An antibody Fv against a Mesorhizobium DUF982 protein

The surface this antibody covers on its target, a DUF982 domain-containing protein from Mesorhizobium, is mostly helical, with adjoining loops and a mix of acidic and hydrophobic side chains. All structures and outcomes here are computed predictions, unverified by experiment.

Target sequence: MLRVPQSQFLGPEDLAICQRVFDQICADAMLDRDSTDSQALALTVLTFFQRGAVDHDELLAAVLSRLEEFTKPRGEN

Starting Fv: VH: EVQLVESGGGLVQPGGSLRLSCAASGYTSSFSVIHWVRQAPGKGLEWIGGINISSGKTIFSPKFKGRFTISADTSKNTAYLQMNSLRAEDTAVYYCARGFAGTFFLYWGQGTLVTVSS VL: DIQMTQSPSSLSASVGDRVTITCRASSSSSYSNLHWYQQKPGKAPKLLIYSASILQSGVPSRFSGSRSGTDFTLTISSLQPEDFATYYCQQTNYYTQIYTFGQGTKVEIK

In silico complex, binder last:
Amino acid sequence: MLRVPQSQFLGPEDLAICQRVFDQICADAMLDRDSTDSQALALTVLTFFQRGAVDHDELLAAVLSRLEEFTKPRGEN
Amino acid sequence: EVQLVESGGGLVQPGGSLRLSCAASGYTSSFSVIHWVRQAPGKGLEWIGGINISSGKTIFSPKFKGRFTISADTSKNTAYLQMNSLRAEDTAVYYCARGFAGTFFLYWGQGTLVTVSS
Amino acid sequence: DIQMTQSPSSLSASVGDRVTITCRASSSSSYSNLHWYQQKPGKAPKLLIYSASILQSGVPSRFSGSRSGTDFTLTISSLQPEDFATYYCQQTNYYTQIYTFGQGTKVEIK
Repeated sequence: MLRVPQSQFLGPEDLAICQRVFDQICADAMLDRDSTDSQALALTVLTFFQRGAVDHDELLAAVLSRLEEFTKPRGEN
Repeated sequence: EVQLVESGGGLVQPGGSLRLSCAASGYTSSFSVIHWVRQAPGKGLEWIGGINISSGKTIFSPKFKGRFTISADTSKNTAYLQMNSLRAEDTAVYYCARGFAGTFFLYWGQGTLVTVSS
Repeated sequence: DIQMTQSPSSLSASVGDRVTITCRASSSSSYSNLHWYQQKPGKAPKLLIYSASILQSGVPSRFSGSRSGTDFTLTISSLQPEDFATYYCQQTNYYTQIYTFGQGTKVEIK
């Protein structure tokens, strides 16, 4: 069971933004919604939203940039 | 660095079959999708379909569903495009591209030419 | 299927000109994204802009993208000799999982 600090409340509009970004990446990457990778993606989306990327395009770009970084070989300049 | 190398192109007769390969090197994630895109001489880009190498799930343009199939060998980090019942209009350079998180095609191979001619 | 109409099919411009290329989608959808690619002769395409307006890393700032409804615009604010190429828009729809390229715009430098 994941324990999350009580400092974060997401209203319906906030959840809709996070859900749309998550749904887009899951669909485009053809991820299983039940997979460990989809769960990690959901946490990544929420993390960036809570860090202040609250606009849909800003959130999408931040998450995609994070995922791009994970796919680069180590030592790339 | 991510590199994509297409192979398997060549000359084939109408009605024939050909299998193209797209070998990916460098780190790939479970978010990575390999897409196939073709370009007939002097023409534009045409999306064929894609595959998530890790899961084996595929998507297809409705135009190509049935004649072309896409598969992968996860152990070789390689995607395949099987083309059947080839026609002259299938003559094109065939590219593979890596759809980062599936959303856009960030990395492209150099392409392999398929010529369908008697 | 979503239809993309890219215009113009070709144009000629001088170094320093402002160049505008348009893609029009047949319908609007919150499930759609649009991307722009540059392709030079004999080379594979290169991503310029994703999600209508976000500049890909390493792409010069003279390139920009915008959206108004179903109209998407790629602008080159001051055309350079290396911008001679063909430009393609690509629409993706994550609900239908269909990816469609525009017909292309060939930019020729006078």

Binder residues are marked VH or VL and numbered sequentially along each chain; all others belong to the target. Each step is compared with the parent, the best design so far.

What is the verdict on VH Ala101Leu + VL Tyr50Ile?

Prediction: Strongly detrimental. In the parent, VH Ala101 in CDR-H3 grazes target Ile25, Ala29, Leu64 and Leu67, while framework VL Tyr50 brushes Ala61 and Leu64. The variant cannot be placed reliably on the target, so crowding by the larger leucine is only a possibility.

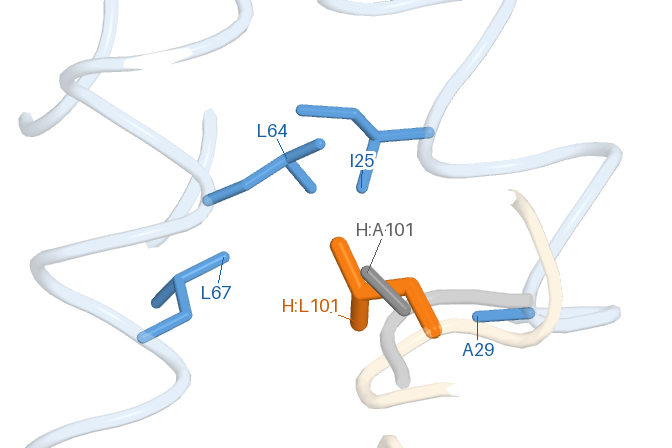
VH Ala101Leu, with the old side chain gray, the new one orange, and target Ile25, Ala29, Leu64 and Leu67 blue. Dashes in these pictures mark polar contacts in a single prediction; the text counts only contacts that most of the models share.

Would dropping VH Ser30Lys + VH Val33Tyr + VL Tyr94Glu mean missing a better binder?

Prediction: No, drop it; predicted binding declines sharply. The parent's VH Ser30 hydrogen-bonds to target Asp37, VH Val33 rests on Ala29 and Met30, and VL Tyr94 covers Asp23, Gln24 and Ala27. No dependable complex emerges. Glutamate near Asp23 may be repelled, though any of the replacements could be responsible.

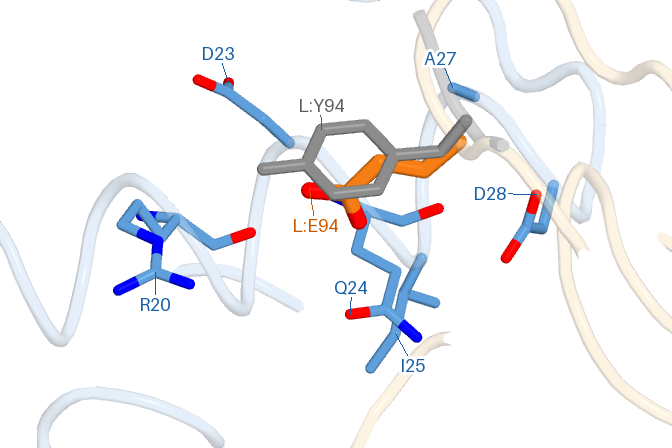
VL Tyr94Glu, overlaid on the parent's pose, near target Asp23, Gln24 and Ala27.

Does VH Asn52Leu + VL Gln56His strengthen or weaken the complex?

Prediction: It greatly weakens the modelled complex. VH Asn52 hydrogen-bonds to the backbone of target Ala29, which a leucine side chain cannot do, and VL Gln56 only skims Glu68. The variant's placement is too uncertain to reveal new contacts.

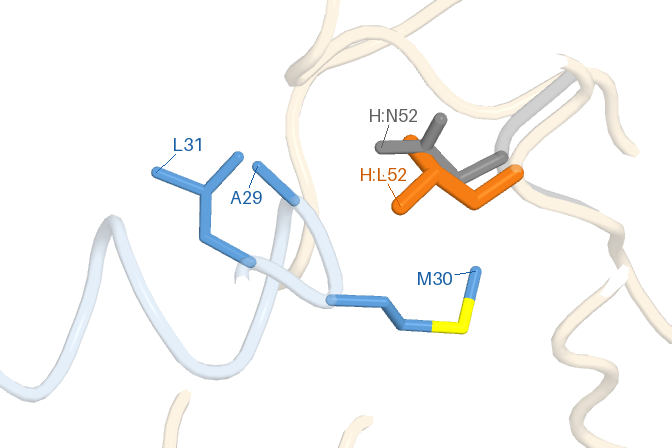
VH Asn52Leu, overlaid on the parent's pose, beside target Ala29, Met30 and Leu31.

Verdict on VH Phe100Tyr + VH Thr103Asp + VH Phe104Tyr?

Prediction: Detrimental. VH Thr103 hydrogen-bonds to target Asp28, whereas aspartate brings a like charge close to it, probably causing repulsion. The bond from VL Tyr99 to Asp28 also disappears. VH Tyr100 keeps Glu68 and Thr71 but loses Leu64 and Leu67, and VH Tyr104 makes no lasting contact.

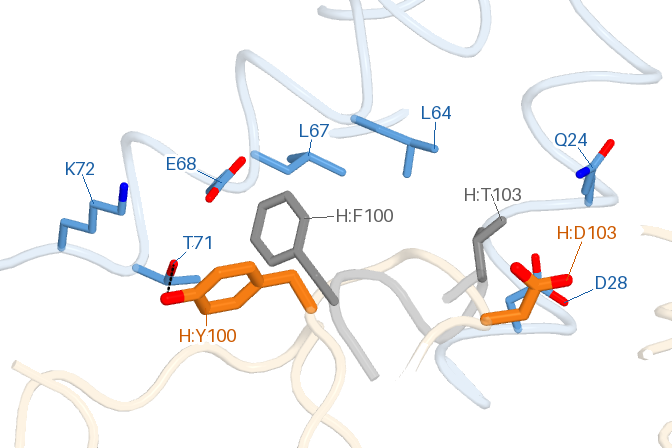
VH Phe100Tyr + VH Thr103Asp with target Asp28, Leu64, Leu67, Glu68 and Thr71.

If VH Ile59Trp + VH Ala101Ile leaves the panel, is a better binder lost?

Prediction: No; expected binding falls steeply. VH Ile59 lies against target Met30, and VH Ala101 already sits close to Ile25, Asp28 and Ala29. Both replacements add bulk that may not fit, but there is no trustworthy pose to confirm this.

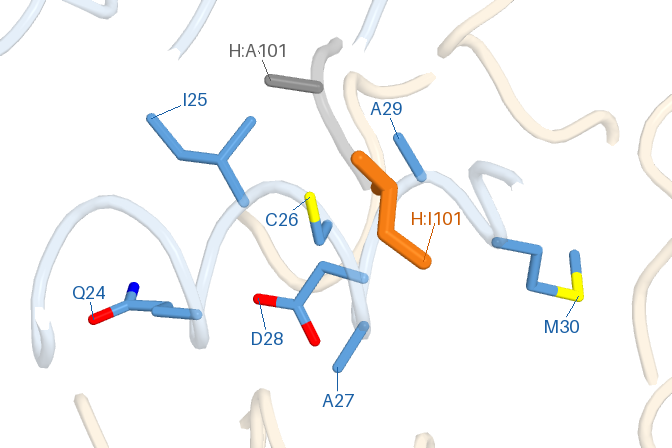
VH Ala101Ile, overlaid on the parent's pose, near target Ile25, Asp28 and Ala29.

Is the complex stronger or weaker with VH Phe31Leu + VL Tyr99Asn?

Prediction: Weaker, as modelled. VH Phe31 in CDR-H1 spans target Leu31, Asp37, Leu41 and Leu67; leucine retains only Leu31 and Leu67. The shorter VL Asn99 loses tyrosine's hydrogen bond to Asp28, and VH Thr103 and VL Gln97 lose their bonds too. New ones to Arg20 and Ser65 apparently do not compensate.

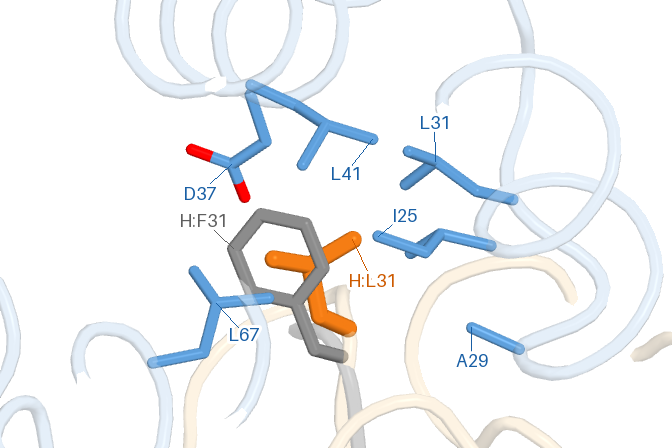
VH Phe31Leu among target Leu31, Asp37, Leu41 and Leu67.

What is the verdict on VH Lys57Arg + VL Asn33Ser + VL Tyr50Phe?

Prediction: Beneficial, and this becomes the parent. VH Arg57 keeps lysine's contact with target Met30 and also reaches Asp32, a suitable neighbour for a positive charge. VL Ser33 preserves the hydrogen bond to Gln24. VL Phe50 settles against Ala61, which tyrosine only brushed, and VL Ile54 now meets Asp57. The credit cannot be divided among the replacements.

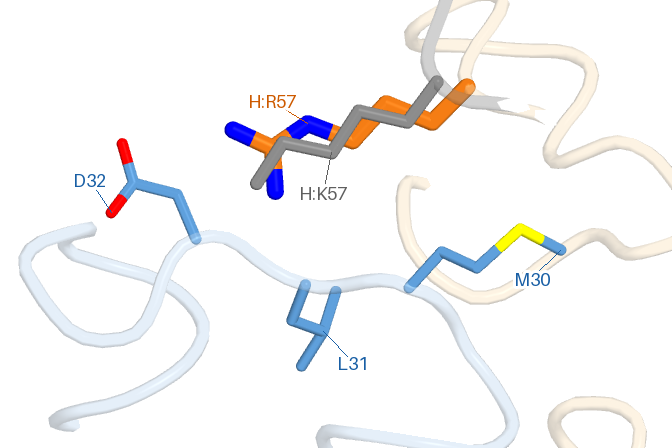
VH Lys57Arg beside target Met30, Leu31 and Asp32.

Would dropping VH Phe31Trp + VH Val33Met mean missing a better binder?

Prediction: No; computed binding is far poorer. VH Trp31 keeps target Leu67 but exchanges Ile25 and Leu31 for Asp37 and Phe70, suggesting that the larger ring fits phenylalanine's hydrophobic site badly. VH Met33 touches Ala29 and Met30 as valine does, while VH Asn52 loses contact with Met30.

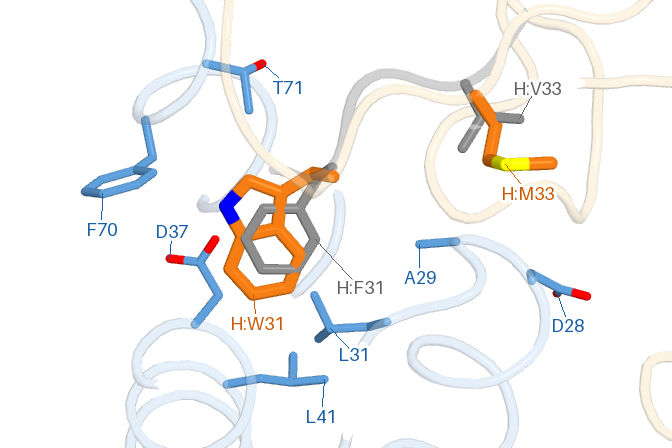
VH Phe31Trp + VH Val33Met with target Ala29, Leu31, Asp37 and Phe70.

Does VH Phe100Tyr + VH Ala101Gly + VL Ser33Gly strengthen or weaken the complex?

Prediction: It weakens the modelled complex. VH Tyr100 still meets target Leu64 and Glu68, and VH Gly101 keeps the backbone hydrogen bond with Ala29. VL Gly33, however, gives up serine's bond to Gln24. That loss may matter, as may the flexibility glycine adds to both loops.

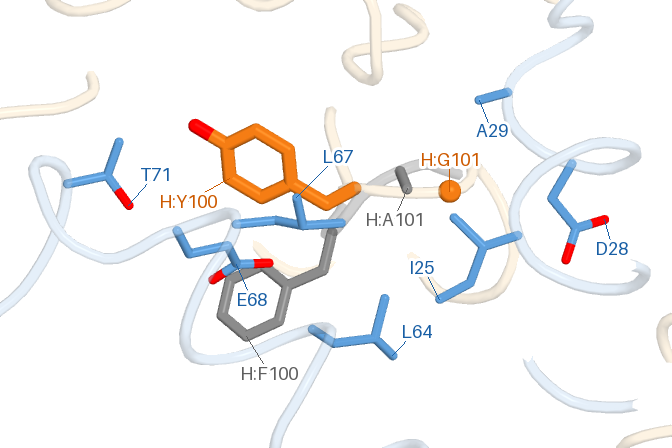
VH Phe100Tyr + VH Ala101Gly with target Ala29, Leu64 and Glu68.

Verdict on VH Ala101Leu + VH Thr103His + VL Ile54His?

Prediction: Strongly detrimental. VH Leu101 gains packing against target Ile25, Leu64 and Leu67, VH His103 hydrogen-bonds to Asp28, and VL His54 adds Ala61. These contacts do not explain the result, although VH Phe31 loses Leu67, hinting at competition for space.

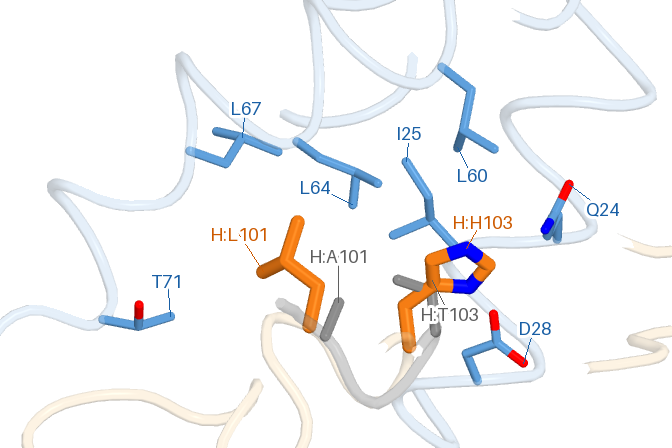
VH Ala101Leu + VH Thr103His with target Ile25, Asp28, Leu64 and Leu67.

If VH Phe100Pro + VL Ile54Arg leaves the panel, is a better binder lost?

Prediction: Yes, keep it; it is predicted to bind better and becomes the parent. VH Pro100 holds target Leu64 while releasing Glu68, and may stiffen CDR-H3 in a useful shape. VL Arg54 adds Ala61 and brings positive charge to the existing Asp57 contact. Elsewhere, VH Tyr27 gains a backbone hydrogen bond with Thr71.

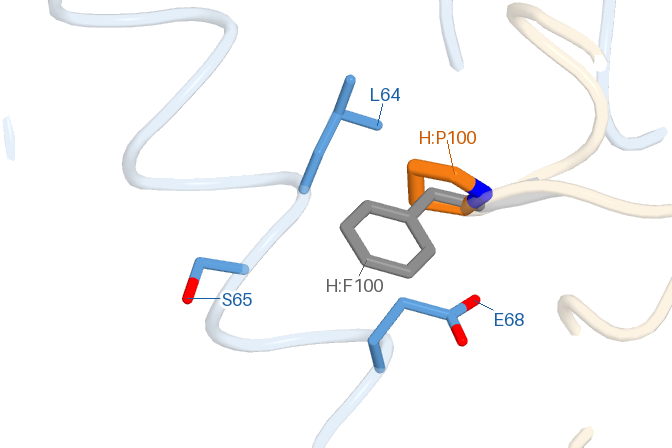
VH Phe100Pro beside target Leu64, Ser65 and Glu68.

Is the complex stronger or weaker with VH Val33His + VH Gly102His?

Prediction: Much weaker, as computed. VH Val33 fits against target Ala29 and Met30, and VH Gly102 lies just within reach of Asp28. Histidine rings may be too large here, but the variant has no credible pose to inspect.

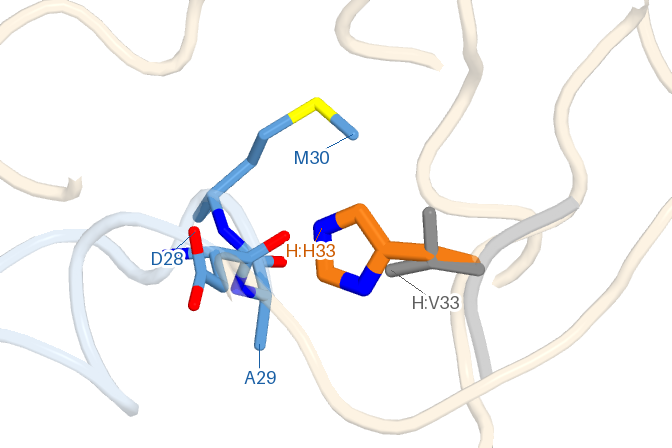
VH Val33His, overlaid on the parent's pose, near target Asp28, Ala29 and Met30.

What is the verdict on VH Phe31Met + VH Gly50Leu + VH Pro100Leu?

Prediction: Strongly detrimental. This step removes the aromatic ring lying against target Ile25, Leu31, Leu41 and Leu67, adds bulk near Met30, and gives up the rigid proline at Leu64. No reliable arrangement results, leaving each replacement's share unknown.

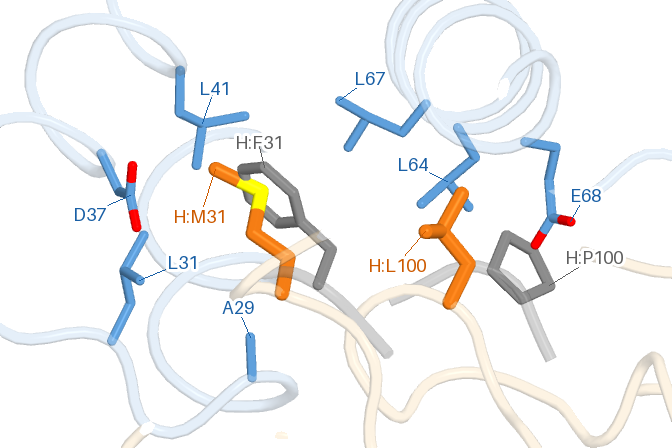
VH Phe31Met + VH Pro100Leu with target Leu31, Leu41, Leu64 and Leu67.

Would dropping VH Arg57Lys + VL Arg54Ile mean missing a better binder?

Prediction: No, expected binding is about the same, and the parent keeps both arginines. VH Lys57 still touches target Met30, while VL Ile54 retains Asp57 and loses Ala61. Since undoing both changes little, the earlier gains may owe more to the replacements that accompanied them.

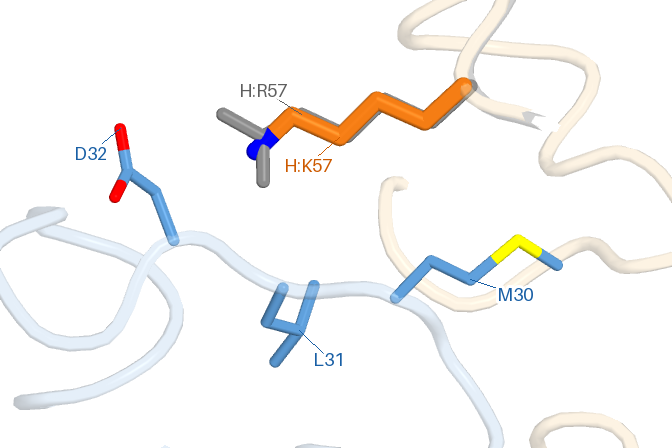
VH Arg57Lys beside target Met30, Leu31 and Asp32.

Does VH Gly102Asn + VL Ser33Met strengthen or weaken the complex?

Prediction: It greatly weakens the modelled complex. VH Asn102, like glycine, only grazes target Asp28. VL Met33 presses against Gln24 and Leu60, where serine hardly reaches Gln24. Meanwhile VH Phe31 gains Asp37 but loses Ile25, and VL Tyr99 loses its packing against Asp28, so the added bulk may shift the fit.

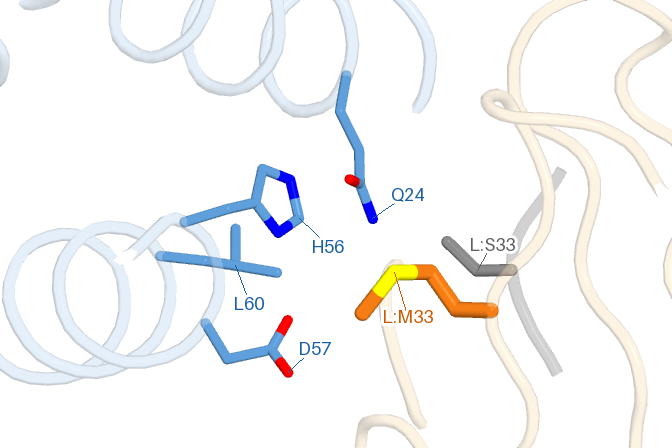
VL Ser33Met with target Gln24, His56, Asp57 and Leu60.

Verdict on VH Asn52Gln + VL Thr92Asn?

Prediction: Beneficial, and both are carried forward. VL Thr92 in CDR-L3 has no consistent contact, whereas asparagine hydrogen-bonds to target Asp28 and, through its backbone, to Gln24. VH Gln52 trades the bond to Ala29's backbone for packing against Met30. VH Arg57 now bonds to Met30's backbone and VH Thr103 to Asp28. This richer polar network plausibly outweighs some lost packing.

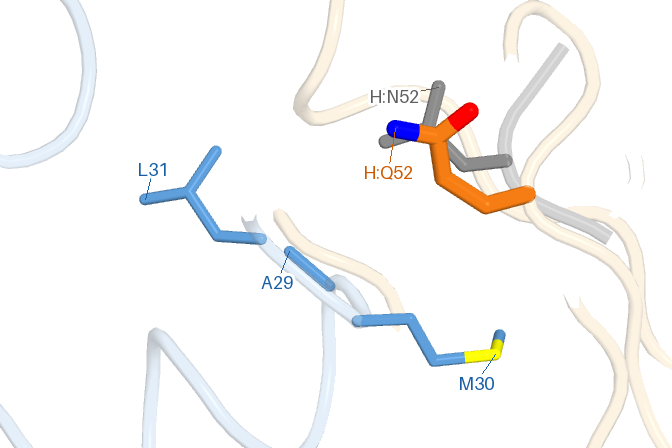
VH Asn52Gln beside target Ala29, Met30 and Leu31.

Which design is best overall?

It carries VH Asn52Gln + VH Lys57Arg + VH Phe100Pro + VL Asn33Ser + VL Tyr50Phe + VL Ile54Arg + VL Thr92Asn. It is predicted to bind far better than the start, with a confidently modelled interface.

Final Fv: VH: EVQLVESGGGLVQPGGSLRLSCAASGYTSSFSVIHWVRQAPGKGLEWIGGIQISSGRTIFSPKFKGRFTISADTSKNTAYLQMNSLRAEDTAVYYCARGPAGTFFLYWGQGTLVTVSS VL: DIQMTQSPSSLSASVGDRVTITCRASSSSSYSSLHWYQQKPGKAPKLLIFSASRLQSGVPSRFSGSRSGTDFTLTISSLQPEDFATYYCQQNNYYTQIYTFGQGTKVEIK

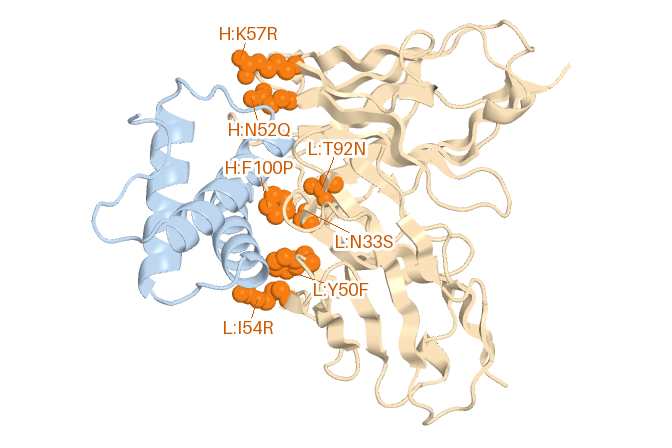
The whole final complex, target pale blue and binder pale orange, with side chains that differ from the start as orange spheres.

What does this target want from a binder?

The predictions favor neutral hydrogen-bond donors around target Asp28, supplied by VH Thr103, VL Asn92 and VL Tyr99. They favor phenylalanine at VH 31 against Ile25, Leu31, Leu41 and Leu67, and close packing around Met30 from VH Val33, VH Gln52, VH Arg57 and VH Ile59. Nonpolar VH Pro100 and VL Phe50 suit the helix bearing Ala61 and Leu64, while VL Ser33 and VL Tyr94 engage Gln24. VL Arg54 and VL Arg67 form salt bridges with Glu58 and Asp57 respectively, though the benefit of VL Arg54 is uncertain.

The predictions disfavor acidic side chains near target Asp23 or Asp28, replacing VH Phe31, and extra bulk at VH 33, VH 101, VH 102 or VL 33. Every step combines replacements, so these preferences are inferred from patterns rather than isolated effects.